The binder covered a surface near the N terminus of trans-3-hydroxy-L-proline dehydratase (lhpH), formed by a strand, nearby loops and one side of a helix.

Target sequence: MTKNIAQAAVKFEQWQPKIEQESYLTINSLECHTGGEPLRIITSGFPVLKGNTILAKANDCKQNYDQLRRALMFEPRGHADMYGAIITDAERDDSHFGAVFIHNEGYSSMCGHAVIALTKTAVESGVVARTGDVTQVVIDVPCGQIYAMAYSHNNVVKHVSFQCVPSFVYAKDQQVEVDGIGMVQFDIAYGGAFYAYVQASSLGLSLVPEQQEKLIAYGRKIKQAIIPQFEINHPTTAELSFLYGVIFIDDSPNQDVHSRNVCIFADGELDRSPTGSGVSGRIALHHAKQQIVLNETITIESILASSFSVRAIETVCFAGFDAVIPEVTGDAYVCGKGQWFINAEDPLKYGFLLR

Starting binder, a 124-residue nanobody: QVQLVESGGGLVQAGGSLRLSCAASEYDFTQYAMAWFRRAPGKEREFVAAIWKMGGSTYYADSVKGRFTISRDHAKNTVSLQMNSLRPEDTAVYYCAIKYGTGMDSTPDQYEFWGQGTRVTVSA

Modelled complex:
């Protein structure tokens, strides 16, 4: 009685699907974000995915249940740039669990903001037993096995770190003429994807939410101008030989952090987080320019002023490149629990996007 | 891995009864319909009965209507088939099957997971 906001609210709260009269699918989730980038963790009600590997399970979802991905990622249950993970059994005996990554445009093989949220929630839910203030979580994802470390204080996971791929500078001090903008100077680096890094102030840009449309427009134009003029070749994996996006860099108004960057990736999407592969490429650039030493941690903000910390923990030679191994550290927050109904009679049951 | 394990098959005389049971593994099958199919020697797999994911609605092949009863226990992830007034033509291997989503289906191709089967022999 005293817990209700109104007497009528009790009956609204008690609403349930009518089992015998309507056909509902009921799917449950944990709602998280990492630095502002969302992660909907699907926990129950989703089909059991077939396959002996996480990649096979992702392909089963794509082939047989892609309409459920849309139902959970698009409006009204999701939104533009929505992201999710489907919890699965582990592929390997020494992993704790597996995950299939879903989003508005399909499926991903790896995602750093998702690893951070999954690691936090795995420890706090008891999927992985705590081993003190620092707990290792091992996750099978489509691209392989991910080792993450959860850092707790008073039984709350405050930070998560994980090691990234060998990251390296591809090209320095490049320039391109961009129609409507002028001459744009940039570096290219790899931290899991190839990005062009551009100083925002040189183009009169500010890395603030109010300029998001201009940042997107500039990022698209710069990417389109670079692609035909610069050959991007991944040294070991041909499928990764493409420019994924443009990262704008600037000083931060926050004196306690190193800088800010804003990633415009894919077809004009803006990352709300500082971008894990983006900060990995940045740390490689800073190391190659002798601006940092190994194990020197820097903090980089997103457009929302959320942050990741990154350091180069080791140097390696990767296919002829002088590379570093970055360690990315970030924070995730659980912001809700969801129970989602998909009514077979609903003509909009599989969602829609209005952009 | 998903496993469906049938039990309760055997030899019985015409007019007798058997109860088949199917235990599904520990996964969440609350969104799954469950069904029984059978294959007589030399014949195609034939629909027997299905039960809705919520347990209320059932559907039977005409050849078994009134004699067979399908039921399920959500807490134990089990489905059962009570077979009464058995006839020699009921002799077959009986398979448990499950499918995700809404609707009951008499088509074998719509079912994702299958048991290995349990033999029922009805003697004259």
């Amino acid at each position: 009685m005293t817990k209700n906001i109104a007497q009528a609210a009790v009956k609204f709260e008690q609403w349930q699907p009518k089992i015998e009269q309507e056909s509902y699918l009921t799917i449950n989730s944990l709602e998280c974000h990492t630095g502002g980038e969302p992660l909907r963790i699907i926990t129950s009600g989703f089909p059991v995915l077939k396959g002996n590997t996480i990649l096979a399970k992702a392909n089963d979802c794509k082939q047989n249940y892609d309409q459920l991905r849309r139902a959970l990622m698009f409006e009204p249950r999701g939104h533009a740039d929505m992201y999710g993970a489907i919890i699965t059994d582990a592929e390997r005996d020494d992993s704790h669990f597996g995950a299939v990554f879903i989003h508005n445009e399909g499926y991903s093989s790896m995602c750093g903001h998702a690893v951070i949220a999954l690691t936090k929630t795995a420890v706090e839910s008891g999927v992985v037993a705590r081993t003190g203030d620092v707990t290792q979580v091992v996750i099978d994802v489509p691209c392989g096995q991910i080792y993450a470390m959860a850092y707790s204080h008073n039984n709350v996971v405050k930070h998560v770190s994980f090691q990234c791929v060998p990251s390296f500078v591809y090209a320095k001090d490049q320039q391109v003429e961009v129609d409507g903008i002028g001459m744009v100077q940039f570096d290219i680096a790899y931290g899991g994807a190839f990005y062009a890094y551009v100083q925002a102030s040189s183009l009169g840009l500010s890395l603030v939410p109010e300029q998001q449309e201009k940042l997107i427009a500039y990022g698209r134009k710069i990417k389109q101008a670079i692609i035909p003029q610069f050959e991007i070749n991944h040294p070991t994996t041909a499928e990764l030989s493409f420019l994924y996006g443009v990262i704008f860099i600037d000083d931060s108004p926050n004196q306690d952090v190193h800088s800010r960057n804003v990633c415009i990736f894919a077809d004009g999407e803006l990352d709300r987080s500082p971008t894990g592969s983006g900060v990995s490429g940045r740390i490689a650039l800073h190391h190659a320019k002798q601006q940092i030493v190994l194990n020197e941690t820097i903090t980089i903000e997103s457009i929302l002023a959320s942050s990741f910390s990154v350091r180069a923990i080791e140097t390696v030679c990767f296919a002829g490149f002088d590379a570093v191994i970055p360690e990315v550290t970030g924070d995730a927050y659980v912001c809700g629990k969801g129970q989602w109904f998909i009514n077979a009679e609903d003509p909009l049951k599989y969602g829609f996007l209005l952009r | 891995q998903v496993q469906l394990v049938e039990s309760g098959g055997g030899l019985v005389q015409a007019g007798g009864s058997l109860r088949l049971s199917c235990a599904a593994s520990e996964y969440d099958f609350t969104q799954y319909a469950m069904a029984w199919f059978r294959r007589a020697p030399g014949k195609e797999r034939e629909f027997v009965a299905a039960i809705w994911k919520m347990g209320g609605s059932t559907y039977y092949a005409d050849s078994v209507k009134g004699r067979f009863t399908i039921s399920r226990d959500h807490a134990k992830n089990t489905v059962s088939l009570q077979m009464n007034s058995l006839r020699p033509e009921d002799t077959a291997v009986y398979y448990c099957a499950i499918k995700y989503g809404t609707g009951m289906d008499s088509t074998p191709d719509q079912y994702e997971f299958w048991g290995q089967g349990t033999r029922v022999t009805v003697s004259a």

All structures and statements about binding here came from computation, not experiment. Residues were numbered sequentially along each chain, without an antibody scheme. Each variant was made from, and compared with, the current lead, initially the starting binder. CDR1, CDR2 and CDR3 denote the nanobody's binding loops.

## Variant 1: M54→V and S57→Q

The CDR2 substitutions M54→V and S57→Q were predicted to be about neutral for binding. Valine rested against target I19 as methionine had, and neither residue at position 57 made steady target contact. A smaller hydrophobic side chain apparently sufficed beside I19. The starting binder remained the current lead.

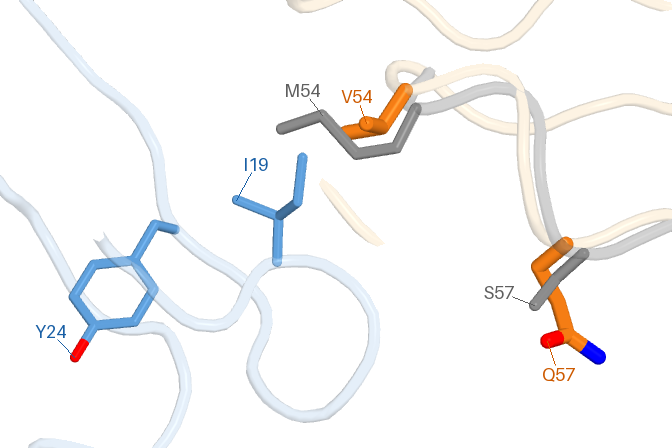
M54→V and S57→Q with target I19 and Y24, showing old side chains in gray, new ones in orange and target residues in blue. Throughout, dashed lines are the polar contacts of just the one model drawn; only those that persist from model to model count as bonds in the text.

## Variant 2: D28→G

This variant carried D28→G in CDR1; predicted affinity decreased sharply. The aspartate had hydrogen-bonded to the backbone of target G45, whereas the glycine variant could not be placed reliably on the target. Loss of that bond and greater loop flexibility may both have contributed. D28 was retained.

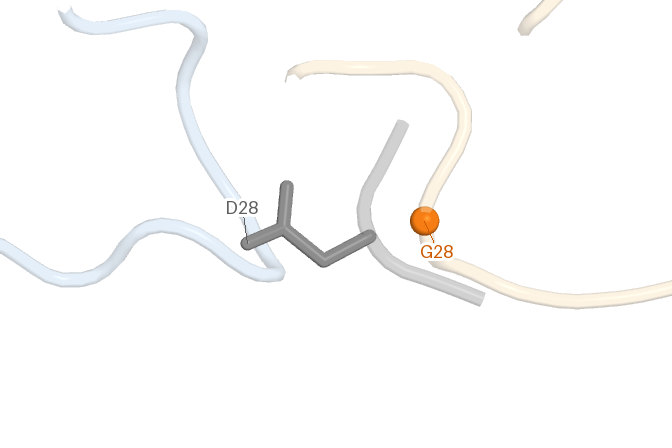
D28→G, with the old binder superimposed on the new pose and no target residue near enough to draw.

## Variant 3: W52→S and S57→K

Next came W52→S and S57→K in CDR2, which together improved modelled binding. The tryptophan had only grazed target I19, whereas serine hydrogen-bonded to target E22. Position 57, previously without a steady partner, now lay against E22, as did binder M54, and the backbones of binder M54 and G55 also bonded to it. Removing a bulky ring and adding a positive charge plausibly helped the loop settle around this glutamate. The variant became the current lead.

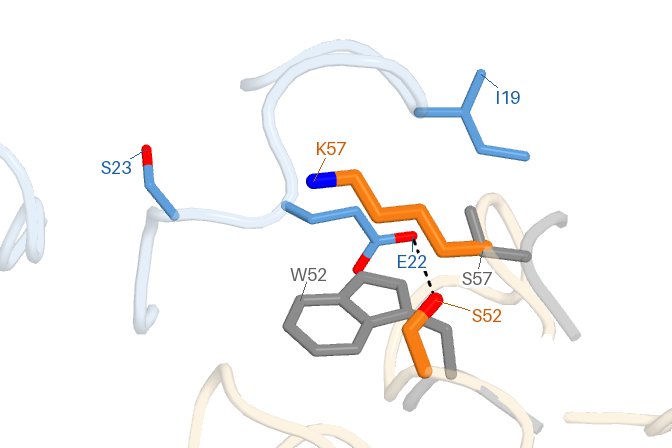
W52→S and S57→K with target I19, E22 and S23.

## Variant 4: G55→S and K57→S

With G55→S and K57→S in CDR2, the predicted association deteriorated greatly. Both original residues had engaged target E22, the glycine through a backbone hydrogen bond and the lysine through packing. No dependable binding arrangement emerged for the variant. Glycine permits backbone angles that other residues disfavor, so serine may have distorted the loop, although loss of the lysine could also have mattered. Neither substitution was kept.

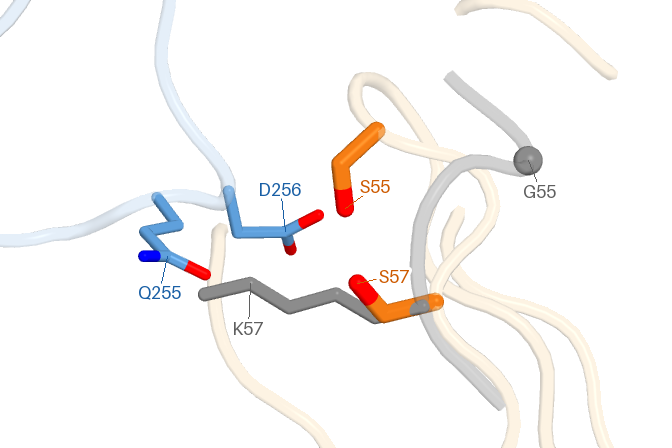
G55→S and K57→S with target Q255 and D256, the old binder overlaid on the new pose.

## Variant 5: S52→H and Y100→W

S52→H in CDR2 and Y100→W in CDR3 were computed to be strongly detrimental to binding. Histidine touched target E22 without serine's hydrogen bond, and binder M54 lost its backbone bond to E22 and its contact with target I19, although binder K57 gained a salt bridge to E22. Tryptophan preserved tyrosine's packing against target L25, F46, P47 and L68 and its bond to the G45 backbone, but lost target Y65. Crowding by either larger residue was possible, though the contacts did not fully explain so large a decline. The pair was discarded.

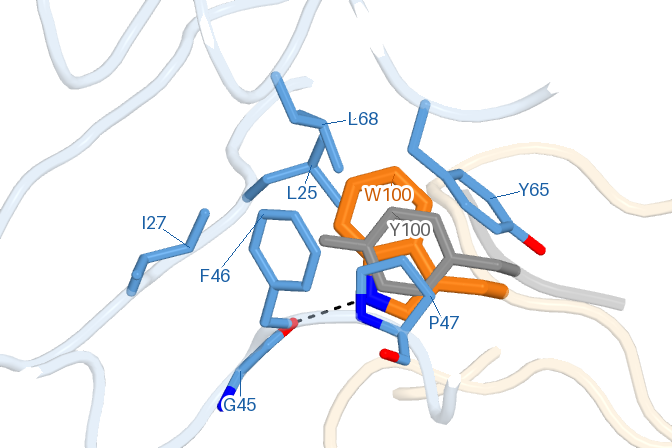
Y100→W with target L25, I27, G45, F46, P47, Y65 and L68.

## Variant 6: D28→S and Q31→S

This variant combined D28→S and Q31→S in CDR1; expected affinity fell far below that of the current lead. Binder D28 had bonded to the backbone of target G45, while binder Q31 had bonded to that of target T26 and packed against L25, T26 and G45. The variant's placement was uncertain, perhaps because the serines were too short to maintain these links. It was not carried forward.

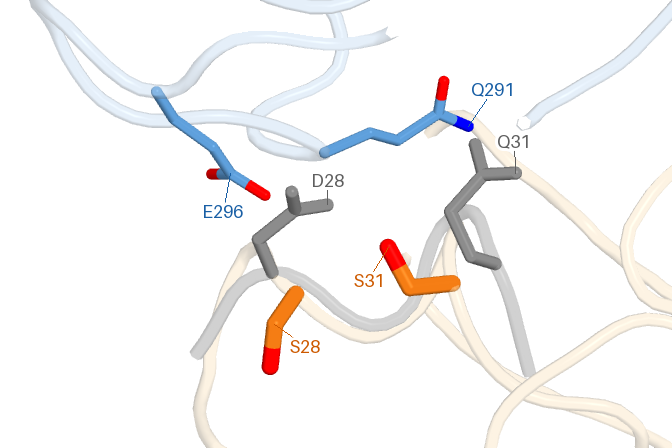
D28→S and Q31→S with target Q291 and E296, the old binder overlaid on the new pose.

## Variant 7: Q31→N and T102→I

The next pair was Q31→N in CDR1 and T102→I in CDR3, which strengthened predicted binding. Asparagine kept the contact with target L25 and the bond to the T26 backbone, and added a bond to the G45 backbone. Threonine had touched target S23 and L25; isoleucine also reached E22 and Y24. A shorter amide and a larger nonpolar surface both appeared to suit this strand region, though their effects were not separated. Binder E112 lost its backbone bond to target K50. The variant became the current lead.

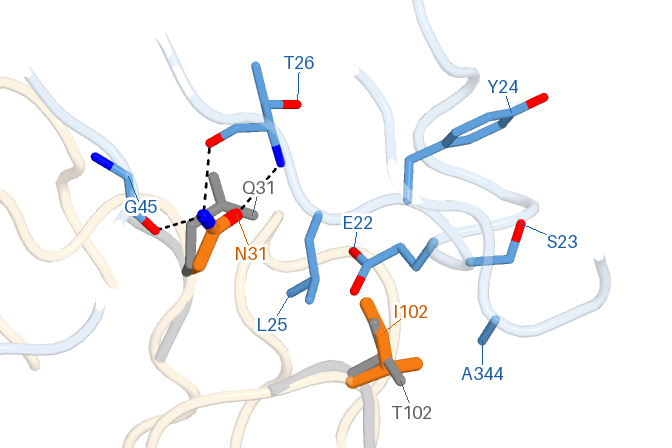
Q31→N and T102→I with target E22 through T26, G45 and A344.

## Variant 8: Y27→F and E112→N

With Y27→F in CDR1 and E112→N in CDR3, the modelled association weakened. Phenylalanine stayed against target V48 but, lacking tyrosine's hydroxyl, lost the hydrogen bond and packing with target D89. Asparagine retained glutamate's bond to target Y65 and added a backbone bond to target K50. The missing hydroxyl was a plausible cause, although binder G55 and G56 also lost their bonds to target E22. The current lead was unchanged.

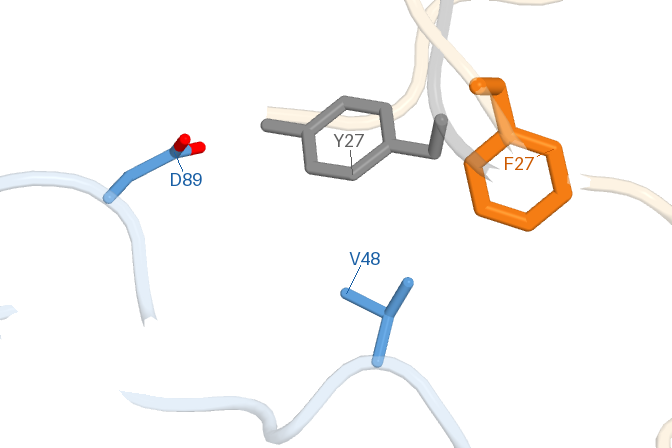
Y27→F with target V48 and D89.

## Variant 9: G55→N

G55→N in CDR2 was predicted to be detrimental to binding. Glycine's backbone bond to target E22 disappeared, and asparagine only brushed target I19 and E22. Neighboring binder M54 lost its hold on both, while binder K57 gained contact with E22. Together with the variant containing G55→S, this suggested that the loop's fit depended on glycine, which was retained.

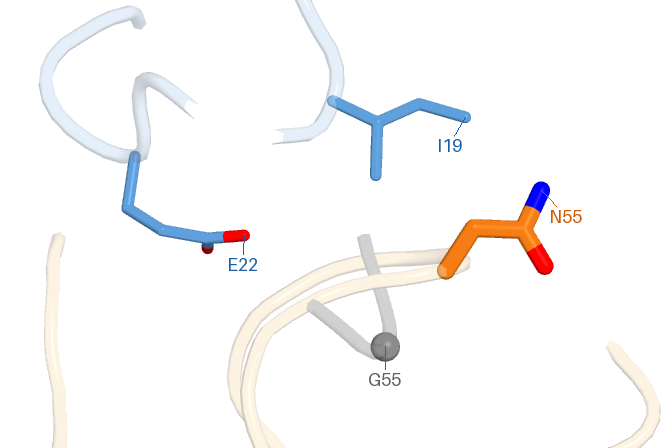
G55→N with target I19 and E22.

## Variant 10: F29→M and M54→R

This variant carried F29→M in CDR1 and M54→R in CDR2; computed affinity decreased. Position 29 lost a marginal contact with target V48. Arginine kept the interactions with target E22 but left target I19, instead packing against and bonding to target P17. Binder K53 gained a salt bridge to E22, while binder G55, Y100 and I102 lost contacts with target E22, L25 and Y24, respectively. The new polar contacts apparently did not offset these losses, and the pair was dropped.

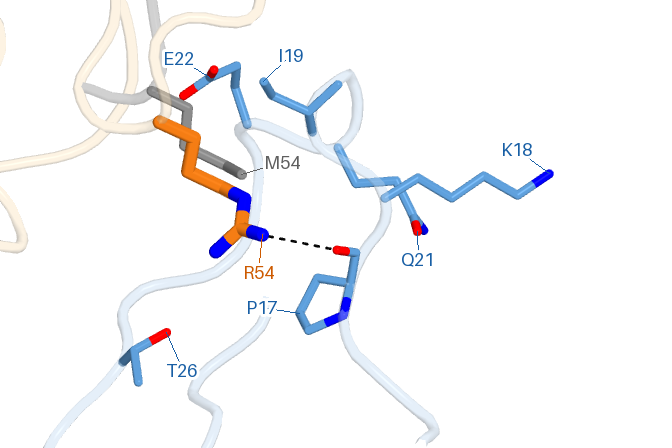
M54→R with target P17, K18, I19, Q21, E22 and T26.

## Variant 11: E112→D and F113→Y

Next were E112→D and F113→Y in CDR3, which slightly improved predicted binding. Position 112 exchanged a hydrogen bond to target Y65 for one between its own backbone and target K50. Tyrosine lay against K50 as phenylalanine had, but replaced packing against target V48 with a bond to its backbone. The added hydroxyl may have contributed to the small gain. This variant became the current lead.

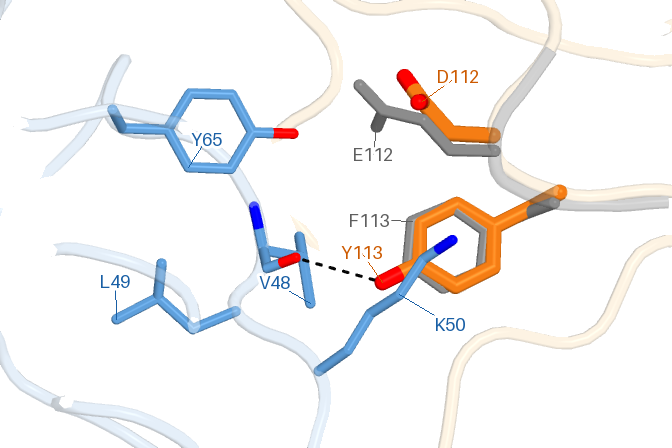
E112→D and F113→Y with target V48, L49, K50 and Y65.

## Variant 12: I102→H and Y113→W

With I102→H and Y113→W in CDR3, the modelled association roughly held. Histidine covered target S23, Y24, L25 and A344 like isoleucine, and bonded to the backbone of target E22 instead of packing against it. Tryptophan touched target V48 and K50 without tyrosine's hydrogen bond. Either both sites tolerated other large side chains or opposing effects cancelled. Neither substitution was adopted.

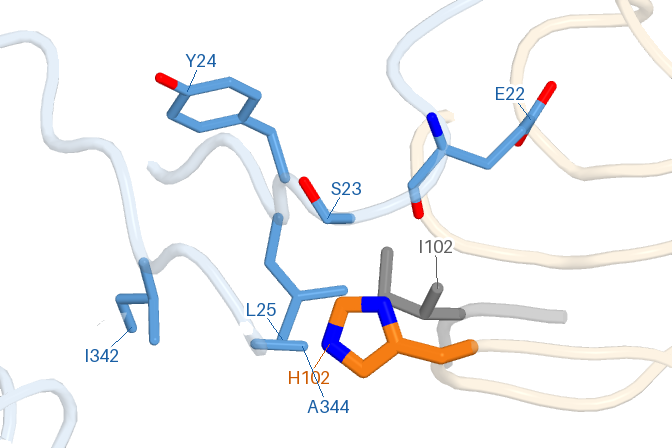
I102→H with target E22 through L25, I342 and A344.

## Variant 13: K53→D

K53→D in CDR2 was predicted to be severely detrimental to binding. Lysine had hydrogen-bonded to the backbone of target Y24, which aspartate scarcely reached. Binder S52 also lost its bond to target E22, and new contacts elsewhere did not compensate. A short carboxylate probably could not replace lysine as a hydrogen-bond donor, and may have repelled E22. K53 was retained.

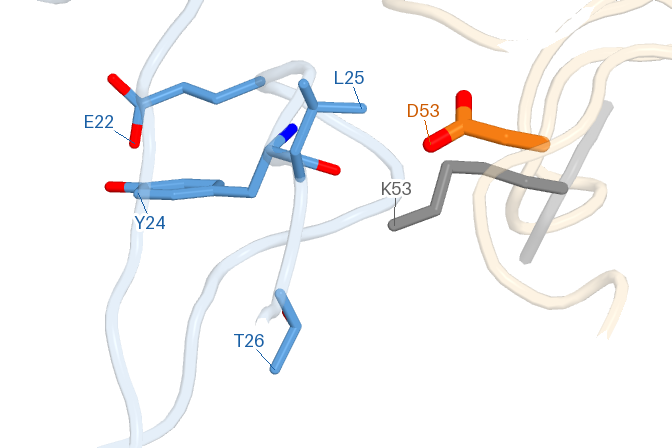
K53→D with target E22, Y24, L25 and T26.

## Variant 14: D28→T and K53→H

This variant combined D28→T in CDR1 and K53→H in CDR2; predicted affinity decreased slightly. Histidine preserved the bond to the target Y24 backbone and touched target E22, consistent with a need for a donor, although binder M54 and G55 lost their bonds to E22. Threonine gave up aspartate's contacts with target S44 and G45. Those contacts thus seemed not to be indispensable here, possibly because binder N31 also bonded to G45. The pair was not kept.

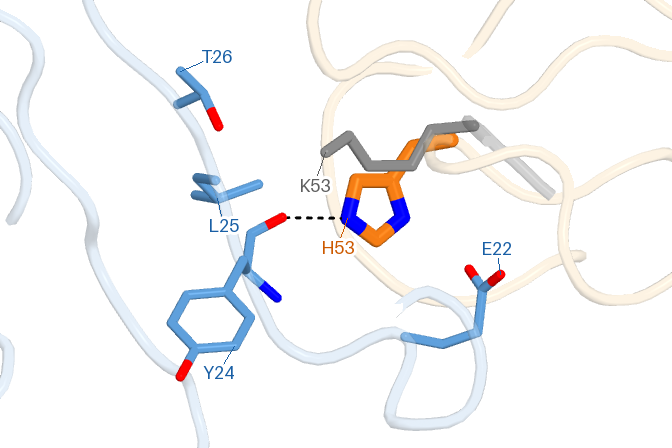
K53→H with target E22, Y24, L25 and T26.

## Final design and target preferences

Variant 11 was the best overall, carrying Q31→N, W52→S, S57→K, T102→I, E112→D and F113→Y. Its interface was modelled with confidence, and its predicted binding was far better than that of the starting binder.

Final sequence: QVQLVESGGGLVQAGGSLRLSCAASEYDFTNYAMAWFRRAPGKEREFVAAISKMGGKTYYADSVKGRFTISRDHAKNTVSLQMNSLRPEDTAVYYCAIKYGIGMDSTPDQYDYWGQGTRVTVSA

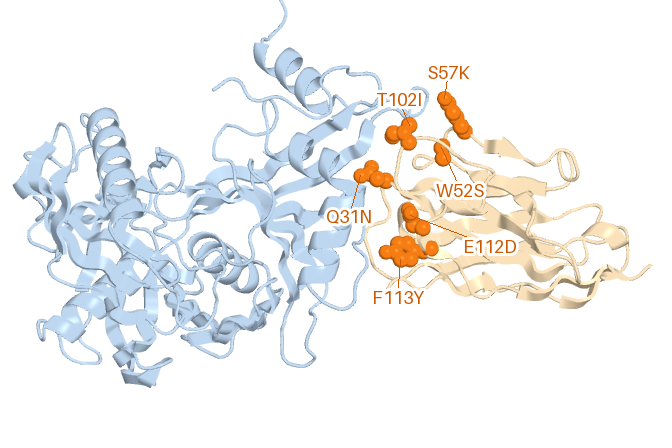
The final complex, with the target in pale blue, the binder in pale orange and side chains differing from the start as orange spheres.

The predictions favored a binder that hydrogen-bonded to the target's exposed backbone: a donor such as K53 for target Y24, an amide at position 31 for target T26 and G45, D28 for G45, and Y32 and Y113 for target V48. Packing came from binder Y100 against target L25, F46, P47 and L68, a large side chain at position 102 along the strand, and a hydrophobic one at position 54 beside target I19. Around target E22, the favored loop had a small polar residue at position 52 and glycines at 55 and 56.

The predictions argued most directly against aspartate at binder position 53, glycine at 28 and replacement of G55. Paired substitutions also cautioned against serines at 28 and 31, bulkier residues at 52 and 100, arginine at 54, and loss of the binder Y27 hydroxyl facing target D89.